# Shaping a minibinder against barstar

The target is barstar (barnase inhibitor) from Marinobacter zhejiangensis.

Target sequence: MVMNLPPGLIKISSSQFEDVQWKEYLSEVDEIVIDGKGIVSKENIIDAIRANFPLDPPVESYNWDAISDSLWEGMDSKYRDTVVVIKGGLDFLKRNDFESYKVVMDIFSDISGSSSKKVYWLFVDSD

Starting binder: MKEAEELIEEYRRELAEAIGKNPVRAHILVLQIGRLEIVVELEDEDGLREFKEVYMPFLDEIAKN

Folding the sequences together gives this model.
């Protein structure tokens, strides 16, 4: 059953994620899947962003402002809404680099709030 | 964040009642709880305001069906 679900940041358990079946509620979405368990530092999360998301312009530095602006532009330029599935969420980043965790969560929230395309950020807890 | 935590507890009770009876409502409640958990974790007062303005009316609309 397709719905006009509001975008945003959503924490969900692994079993709930499998049960909800997001694809049945959304039509014509891109899916980006990230293994969050390997993300423990600023460098790791920025590497994951560069590897998995469209960036406009490409960014080679680890500068938060440059990454934030580039990611916003890249996501805003997409043709479809996007579901981002982060397996294990960012729990390892939160435990090992809490300041970077807060910064990147703010970046993701800003994208969901201002992008012309809806972005759903699913942080899937490890069982 | 007291208000967000109270909403989570209320929605958990509604989720327990919906399980096995109304799967669409149960799925939406799971998502809404998940949004509020992020709000509580980040102490996000703006996120709570957005939840009340945008996401709560969405739940009410679904409940009409």

Every structure and binding change we discuss is a computational prediction, and none has been measured.

## Helix 2 and the target's N-terminal stretch

We begin with three substitutions in the binder's helix 2: G to I at position 34, R to L at position 35 and E to Q at position 41. Predicted binding is much weaker, so the starting design remains the running best.

At the start, binder G34 makes a backbone-to-backbone hydrogen bond with target K11, and binder R35 hydrogen-bonds to the backbone of target P6 and P7. Binder E41 has a salt bridge to target K94 and a hydrogen bond to target Y101. The variant cannot be placed reliably on the target. Isoleucine may obstruct the close approach that glycine allows, and glutamine lacks the charge for a salt bridge, but we cannot separate these effects.

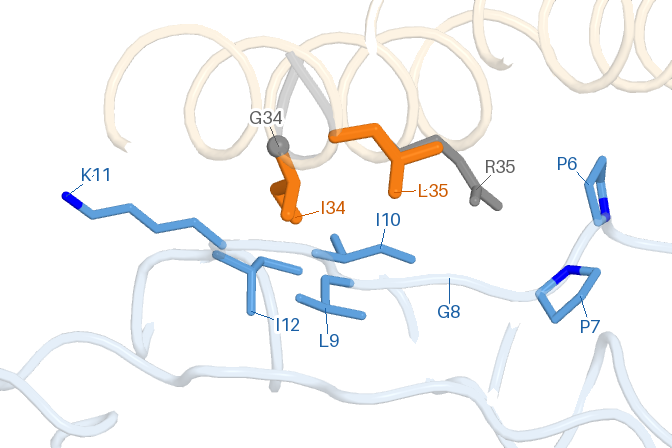
R to L at position 35 and G to I at position 34, overlaid on the earlier pose, with old side chains gray, new ones orange and target residues P6 through I12 blue. These views use one predicted model apiece and draw its polar contacts as dashes; only those that persist from model to model count as bonds in the text.

Next come P to L at position 23, in helix 2, and I to V at position 62, in helix 3. The result is a large predicted loss, and neither is kept. Binder P23 only grazes target Y25, while binder I62 rests against target M3. Valine could shorten that reach, and replacing proline could alter the helix locally, but the variant has no dependable bound structure, and the old contacts hardly explain so large a loss.

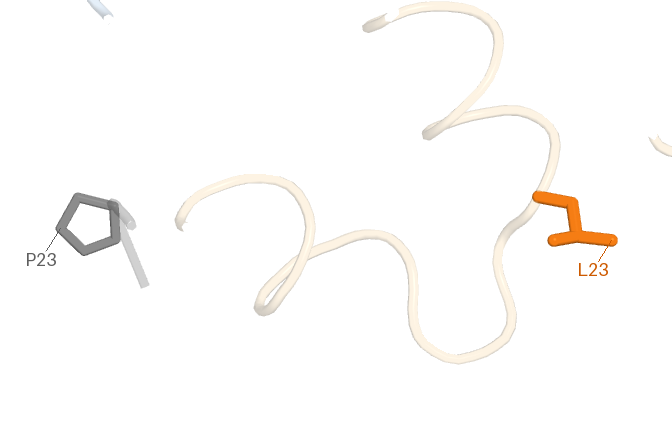
P to L at position 23, overlaid on the earlier pose, with no target residue near enough to draw.

Now take L to M at position 31, E to Y at position 37 and E to R at position 41, all in helix 2. The modelled interaction gets much weaker, and we stay with the starting design. There, binder L31 nestles against target I10 and W22, and binder E37 lies along target K11. The new contacts are too uncertain to read. Arginine would put a positive charge where glutamate pairs with target K94, so repulsion is one plausible contributor.

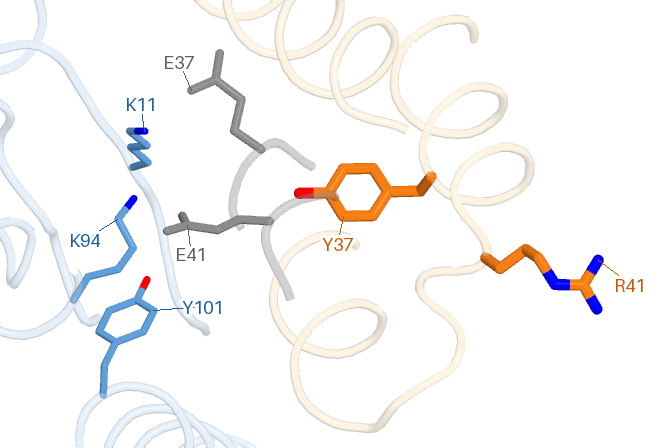
E to R at position 41 and E to Y at position 37, overlaid on the earlier pose beside target K11, K94 and Y101.

The next step brings two aromatics into helix 2: I to Y at position 28 and R to W at position 35. Predicted binding is far weaker, and both are dropped. Position 28 trades target M3 for target M1 and L5. Tryptophan meets target G8, giving up arginine's hydrogen bonds and its contacts with target P6 and I10. Binder H27 also loses a hydrogen bond to target Y25, suggesting that the added bulk disturbs the wider fit.

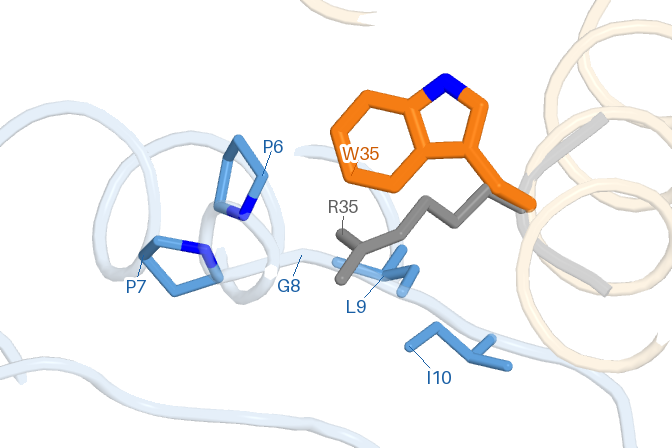
R to W at position 35, with target residues P6 through I10.

## Positions 27 and 38 on helix 2

Consider H to D at position 27, on its own. This gives a predicted gain and becomes the running best.

Histidine hydrogen-bonds to target D19 and Y25. Aspartate lets go of target D19, keeps the bond to target Y25 and the contact with target V20, and adds a hydrogen bond to the backbone of target Q21. A short carboxylate is a good acceptor for a backbone NH, which may be why it suits this spot. Packing shifts elsewhere too: binder L31 reaches target L5, while binder I38 loses target I10.

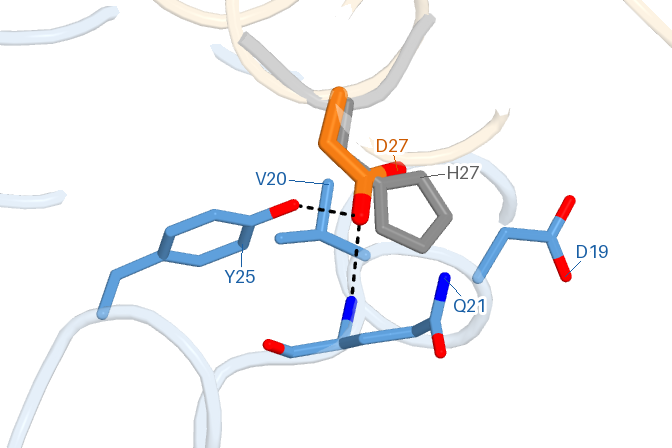
H to D at position 27, with target D19, V20, Q21 and Y25.

Farther along the helix, we have I to G at position 38. The modelled interaction becomes much weaker, so isoleucine stays. Its branched side chain sits among target L9, K11 and M105, whereas glycine manages only a faint contact with target K11. This substitution stands alone, so we can assign the loss to it. The likely cause is missing hydrophobic packing, perhaps compounded by glycine's tendency to loosen a helix.

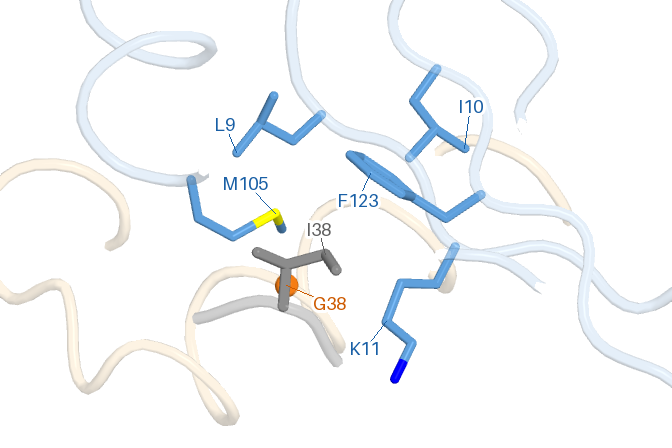
I to G at position 38, with target L9, I10, K11, M105 and F123.

What about D to F at position 27 together with I to M at position 38? Predicted binding is weaker, and the running best stands. Phenylalanine spreads across target M3, L5, V20, W22 and Y25, but cannot make aspartate's hydrogen bonds. Methionine picks up target I10 and F123 while leaving target M105. Broader contact apparently fails to repay what is lost, although either substitution could be responsible.

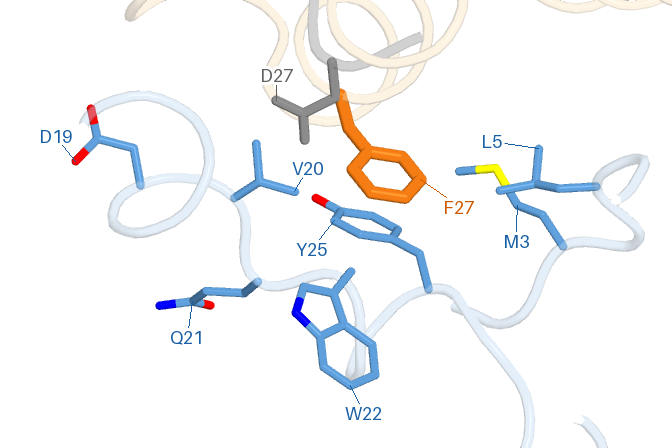
D to F at position 27, with target M3, L5, D19, V20, Q21, W22 and Y25.

## The flanks of the interface and beyond

In helix 3, the next step pairs V to I at position 54 with Y to A at position 55. The modelled interaction gets stronger, and both enter the running best.

Isoleucine settles against target P6, which valine only brushes. Alanine gives up most of tyrosine's contact with that proline, along with a hydrogen bond to the backbone of target P7. Meanwhile, binder I38 regains target I10, and binder V24 meets target Y25. Removing the ring may let the binder seat better, but this step cannot apportion the credit.

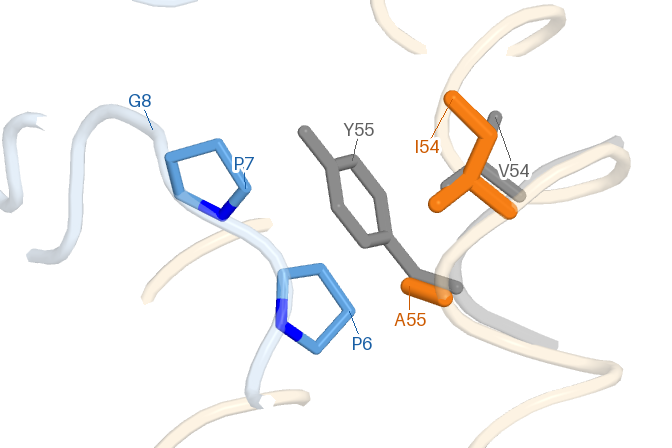
Y to A at position 55 and V to I at position 54, with target P6, P7 and G8.

Near the beginning of helix 2 comes V to E at position 24. We get a predicted loss and keep valine. Valine contacts target M1 and Y25, while glutamate contacts target M3 and Y25. Farther away, binder E37 and I38 lose their respective contacts with target K11 and I10. A charge may be poorly suited to these largely nonpolar neighbors, shifting the helix as a result.

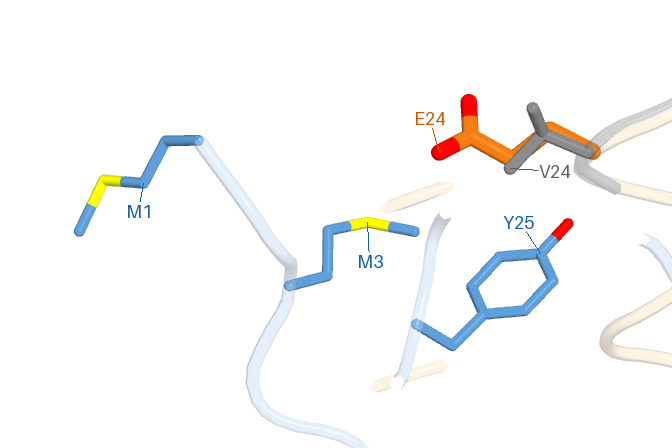
V to E at position 24, with target M1, M3 and Y25.

Now both ends of helix 2 change, with D to I at position 27 and E to W at position 41. Predicted binding is much weaker, and the pair is discarded. No trustworthy bound arrangement emerges, so we reason from chemistry. Isoleucine's side chain cannot hydrogen-bond to target Q21 or Y25, and tryptophan cannot form the salt bridge to target K94. The helix may be losing a polar anchor at each end.

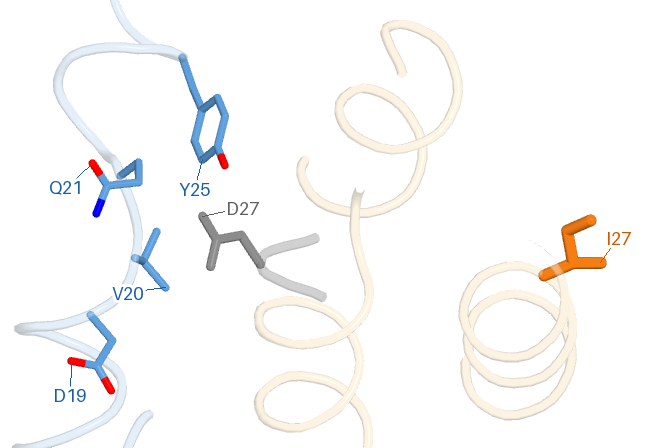
D to I at position 27, overlaid on the earlier pose beside target D19, V20, Q21 and Y25.

With D to Q at position 46, in helix 3, predicted binding is essentially unchanged, and the running best keeps aspartate. Neither residue makes a lasting contact with the target, which fits a position whose charge matters little to the interface.

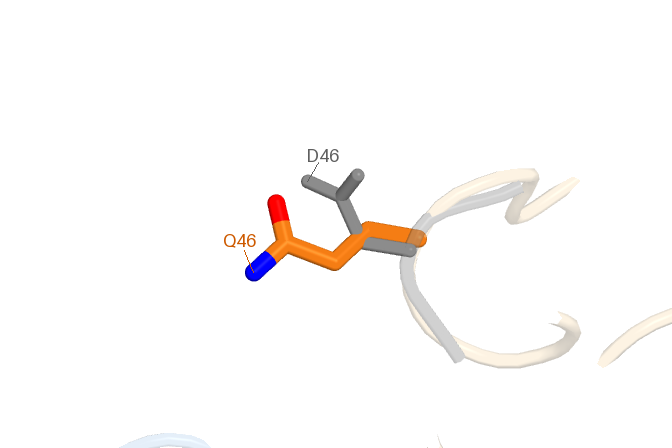
D to Q at position 46, with no target residue near enough to draw.

Over in helix 1, we have E to V at position 14. The modelled interaction gets weaker, so glutamate remains. Neither side chain consistently reaches the target, and the contacts do not explain the loss. Valine is a poorer helix former than glutamate, so an indirect effect on the binder's fold is possible.

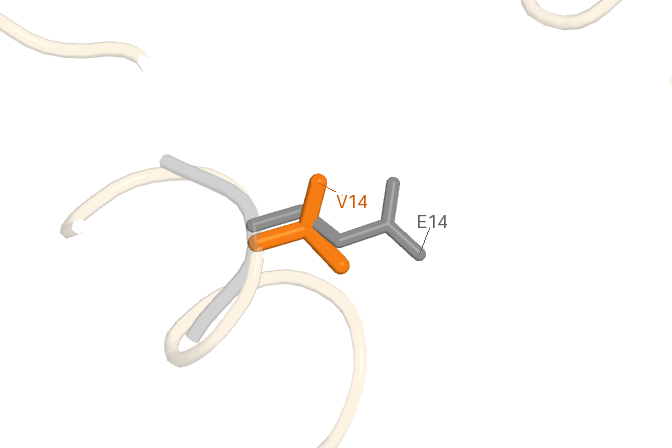
E to V at position 14, with no target residue within drawing range.

## Along the contact face of helix 2

The following step combines R to K at position 12, in helix 1, with I to G at position 38. The predicted loss is large, and neither goes forward. Position 12 has no stable target contact before or after. Glycine again gives up the packing at position 38, and binder L31 and R35 both come away from target I10. Given its earlier result alone, glycine is the likelier cause.

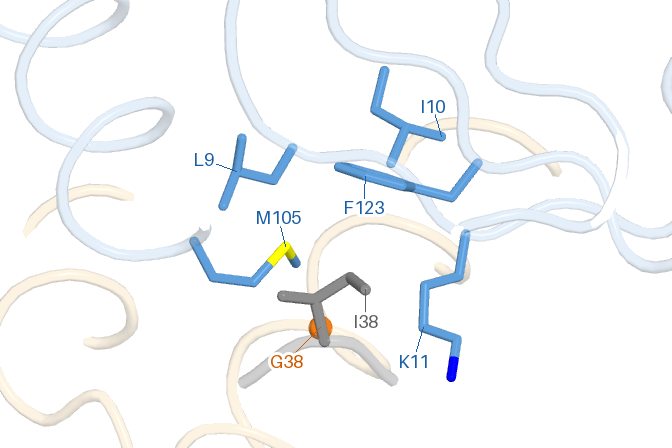
I to G at position 38, beside target L9, I10, K11, M105 and F123.

Next are P to K at position 23 in helix 2, E to D at position 43 in a loop, and I to V at position 54 in helix 3. Predicted binding is stronger, and all three are carried into the running best.

Where proline merely skims target Y25, lysine forms a salt bridge with target D19, hydrogen-bonds to its backbone and lies against target Q21. Binder D27 now sits near the like charge of target D19, which lysine may help offset. Position 43 has no persistent target contact either way, and the restored valine keeps hold of target P6. Lysine is the most plausible source of the gain, though it is never tested alone.

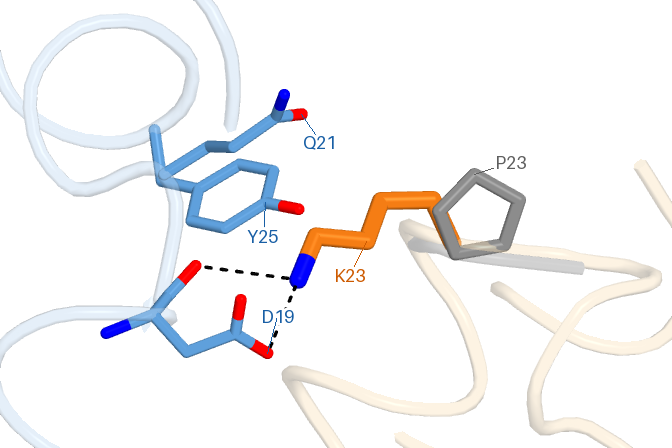
P to K at position 23, with target D19, Q21 and Y25.

Three rings now enter helix 2: K to H at position 23, L to Y at position 31 and I to F at position 38. The modelled interaction gets far weaker, and we keep none of them.

Histidine loses lysine's salt bridge and hydrogen bond to target D19. Tyrosine exchanges contact with target L5 for a hydrogen bond to the backbone of target P6, and phenylalanine adds target F123 to isoleucine's partners. Binder D27 also loses its bond to target Q21. The missing polar links may outweigh the additions, or the larger rings may unseat the helix.

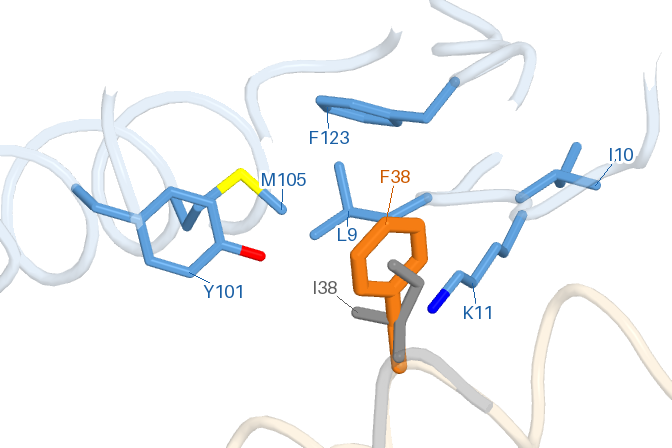
I to F at position 38, with target L9, I10, K11, Y101, M105 and F123.

We then see I to G at position 38 alone, on the current running best. It brings a large predicted loss, and isoleucine is retained. Contacts with target L9, I10, K11 and M105 dwindle to a light touch on target K11. Binder L31 also leaves target I10 and W22, which suggests that I38 helps position the helix two turns away.

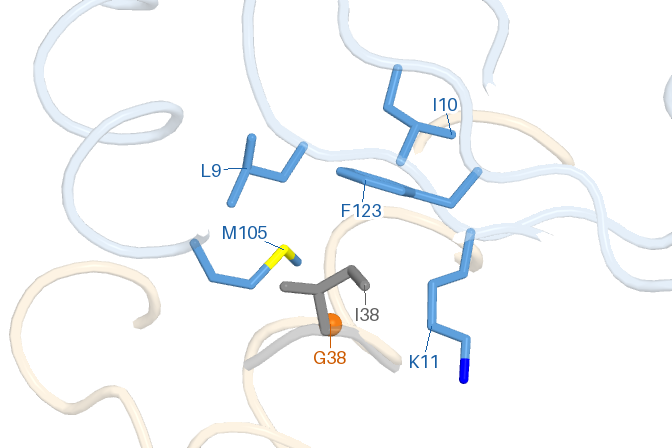
I to G at position 38, shown among target L9, I10, K11, M105 and F123.

At the far end of helix 2, take E to K at position 41 with L to F at position 42. Predicted binding is much weaker, leaving the running best in place. Binder L42 rests against target Y101 and M105, where a ring may be crowded. Binder E41 lies near the negative target D91, which might welcome lysine, but its salt-bridge partner is target K94, which would repel it. Both ideas are tentative, since the variant's placement is unresolved.

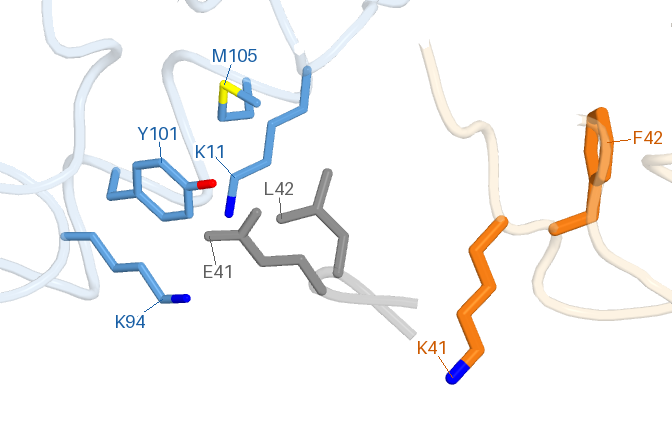
E to K at position 41 and L to F at position 42, overlaid on the earlier pose beside target K11, K94, Y101 and M105.

In the middle of helix 2, we come to R to A at position 35. The modelled interaction holds about steady, and arginine stays. Alanine loses the hydrogen bonds to the backbone of target P6 and P7, and only brushes target L9, I10 and K11. Those bonds seem to add little net benefit here, which cautions us against blaming their removal for the earlier losses involving this position.

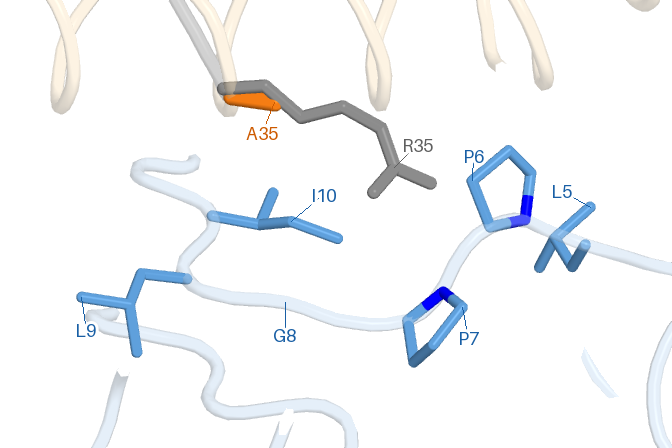
R to A at position 35, with target residues L5 through I10.

## The interface as a whole

The best design overall carries P to K at position 23, H to D at position 27, E to D at position 43 and Y to A at position 55. Its predicted binding is much stronger than the starting design's, and its interface is modelled with confidence.

Final binder: MKEAEELIEEYRRELAEAIGKNKVRADILVLQIGRLEIVVELDDEDGLREFKEVAMPFLDEIAKN

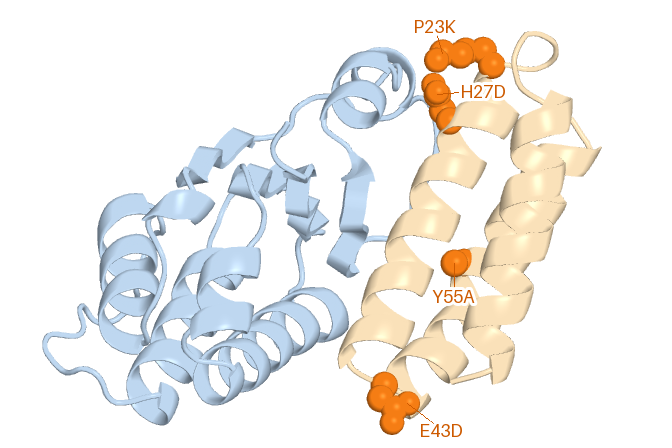
The final complex, with the target pale blue, the binder pale orange and side chains that differ from the start as orange spheres.

So what does this target want? The predictions favor a helix with a hydrophobic middle and polar ends. In the middle, binder I38 covers target L9, I10, K11 and M105, and binder L31 meets target L5, I10 and W22. Between them, binder G34 probably allows the backbones to approach. From helix 3, binder V54 and F58 cover the region around target P6, while alanine suffices at position 55.

At one end of helix 2, the predictions favor a short hydrogen-bond acceptor at position 27 for target Q21 and Y25, and probably a positive residue at position 23 for target D19. At the other, they favor keeping binder E41 beside target K94 and Y101, although it is only ever replaced alongside other substitutions.

The clearest things to avoid are glycine at position 38, glutamate at position 24 and, away from the interface, valine at position 14. Be wary of bulk too: every step that brings a large aromatic into helix 2 gives weaker predicted binding, though always in combination, and even when it creates new contacts.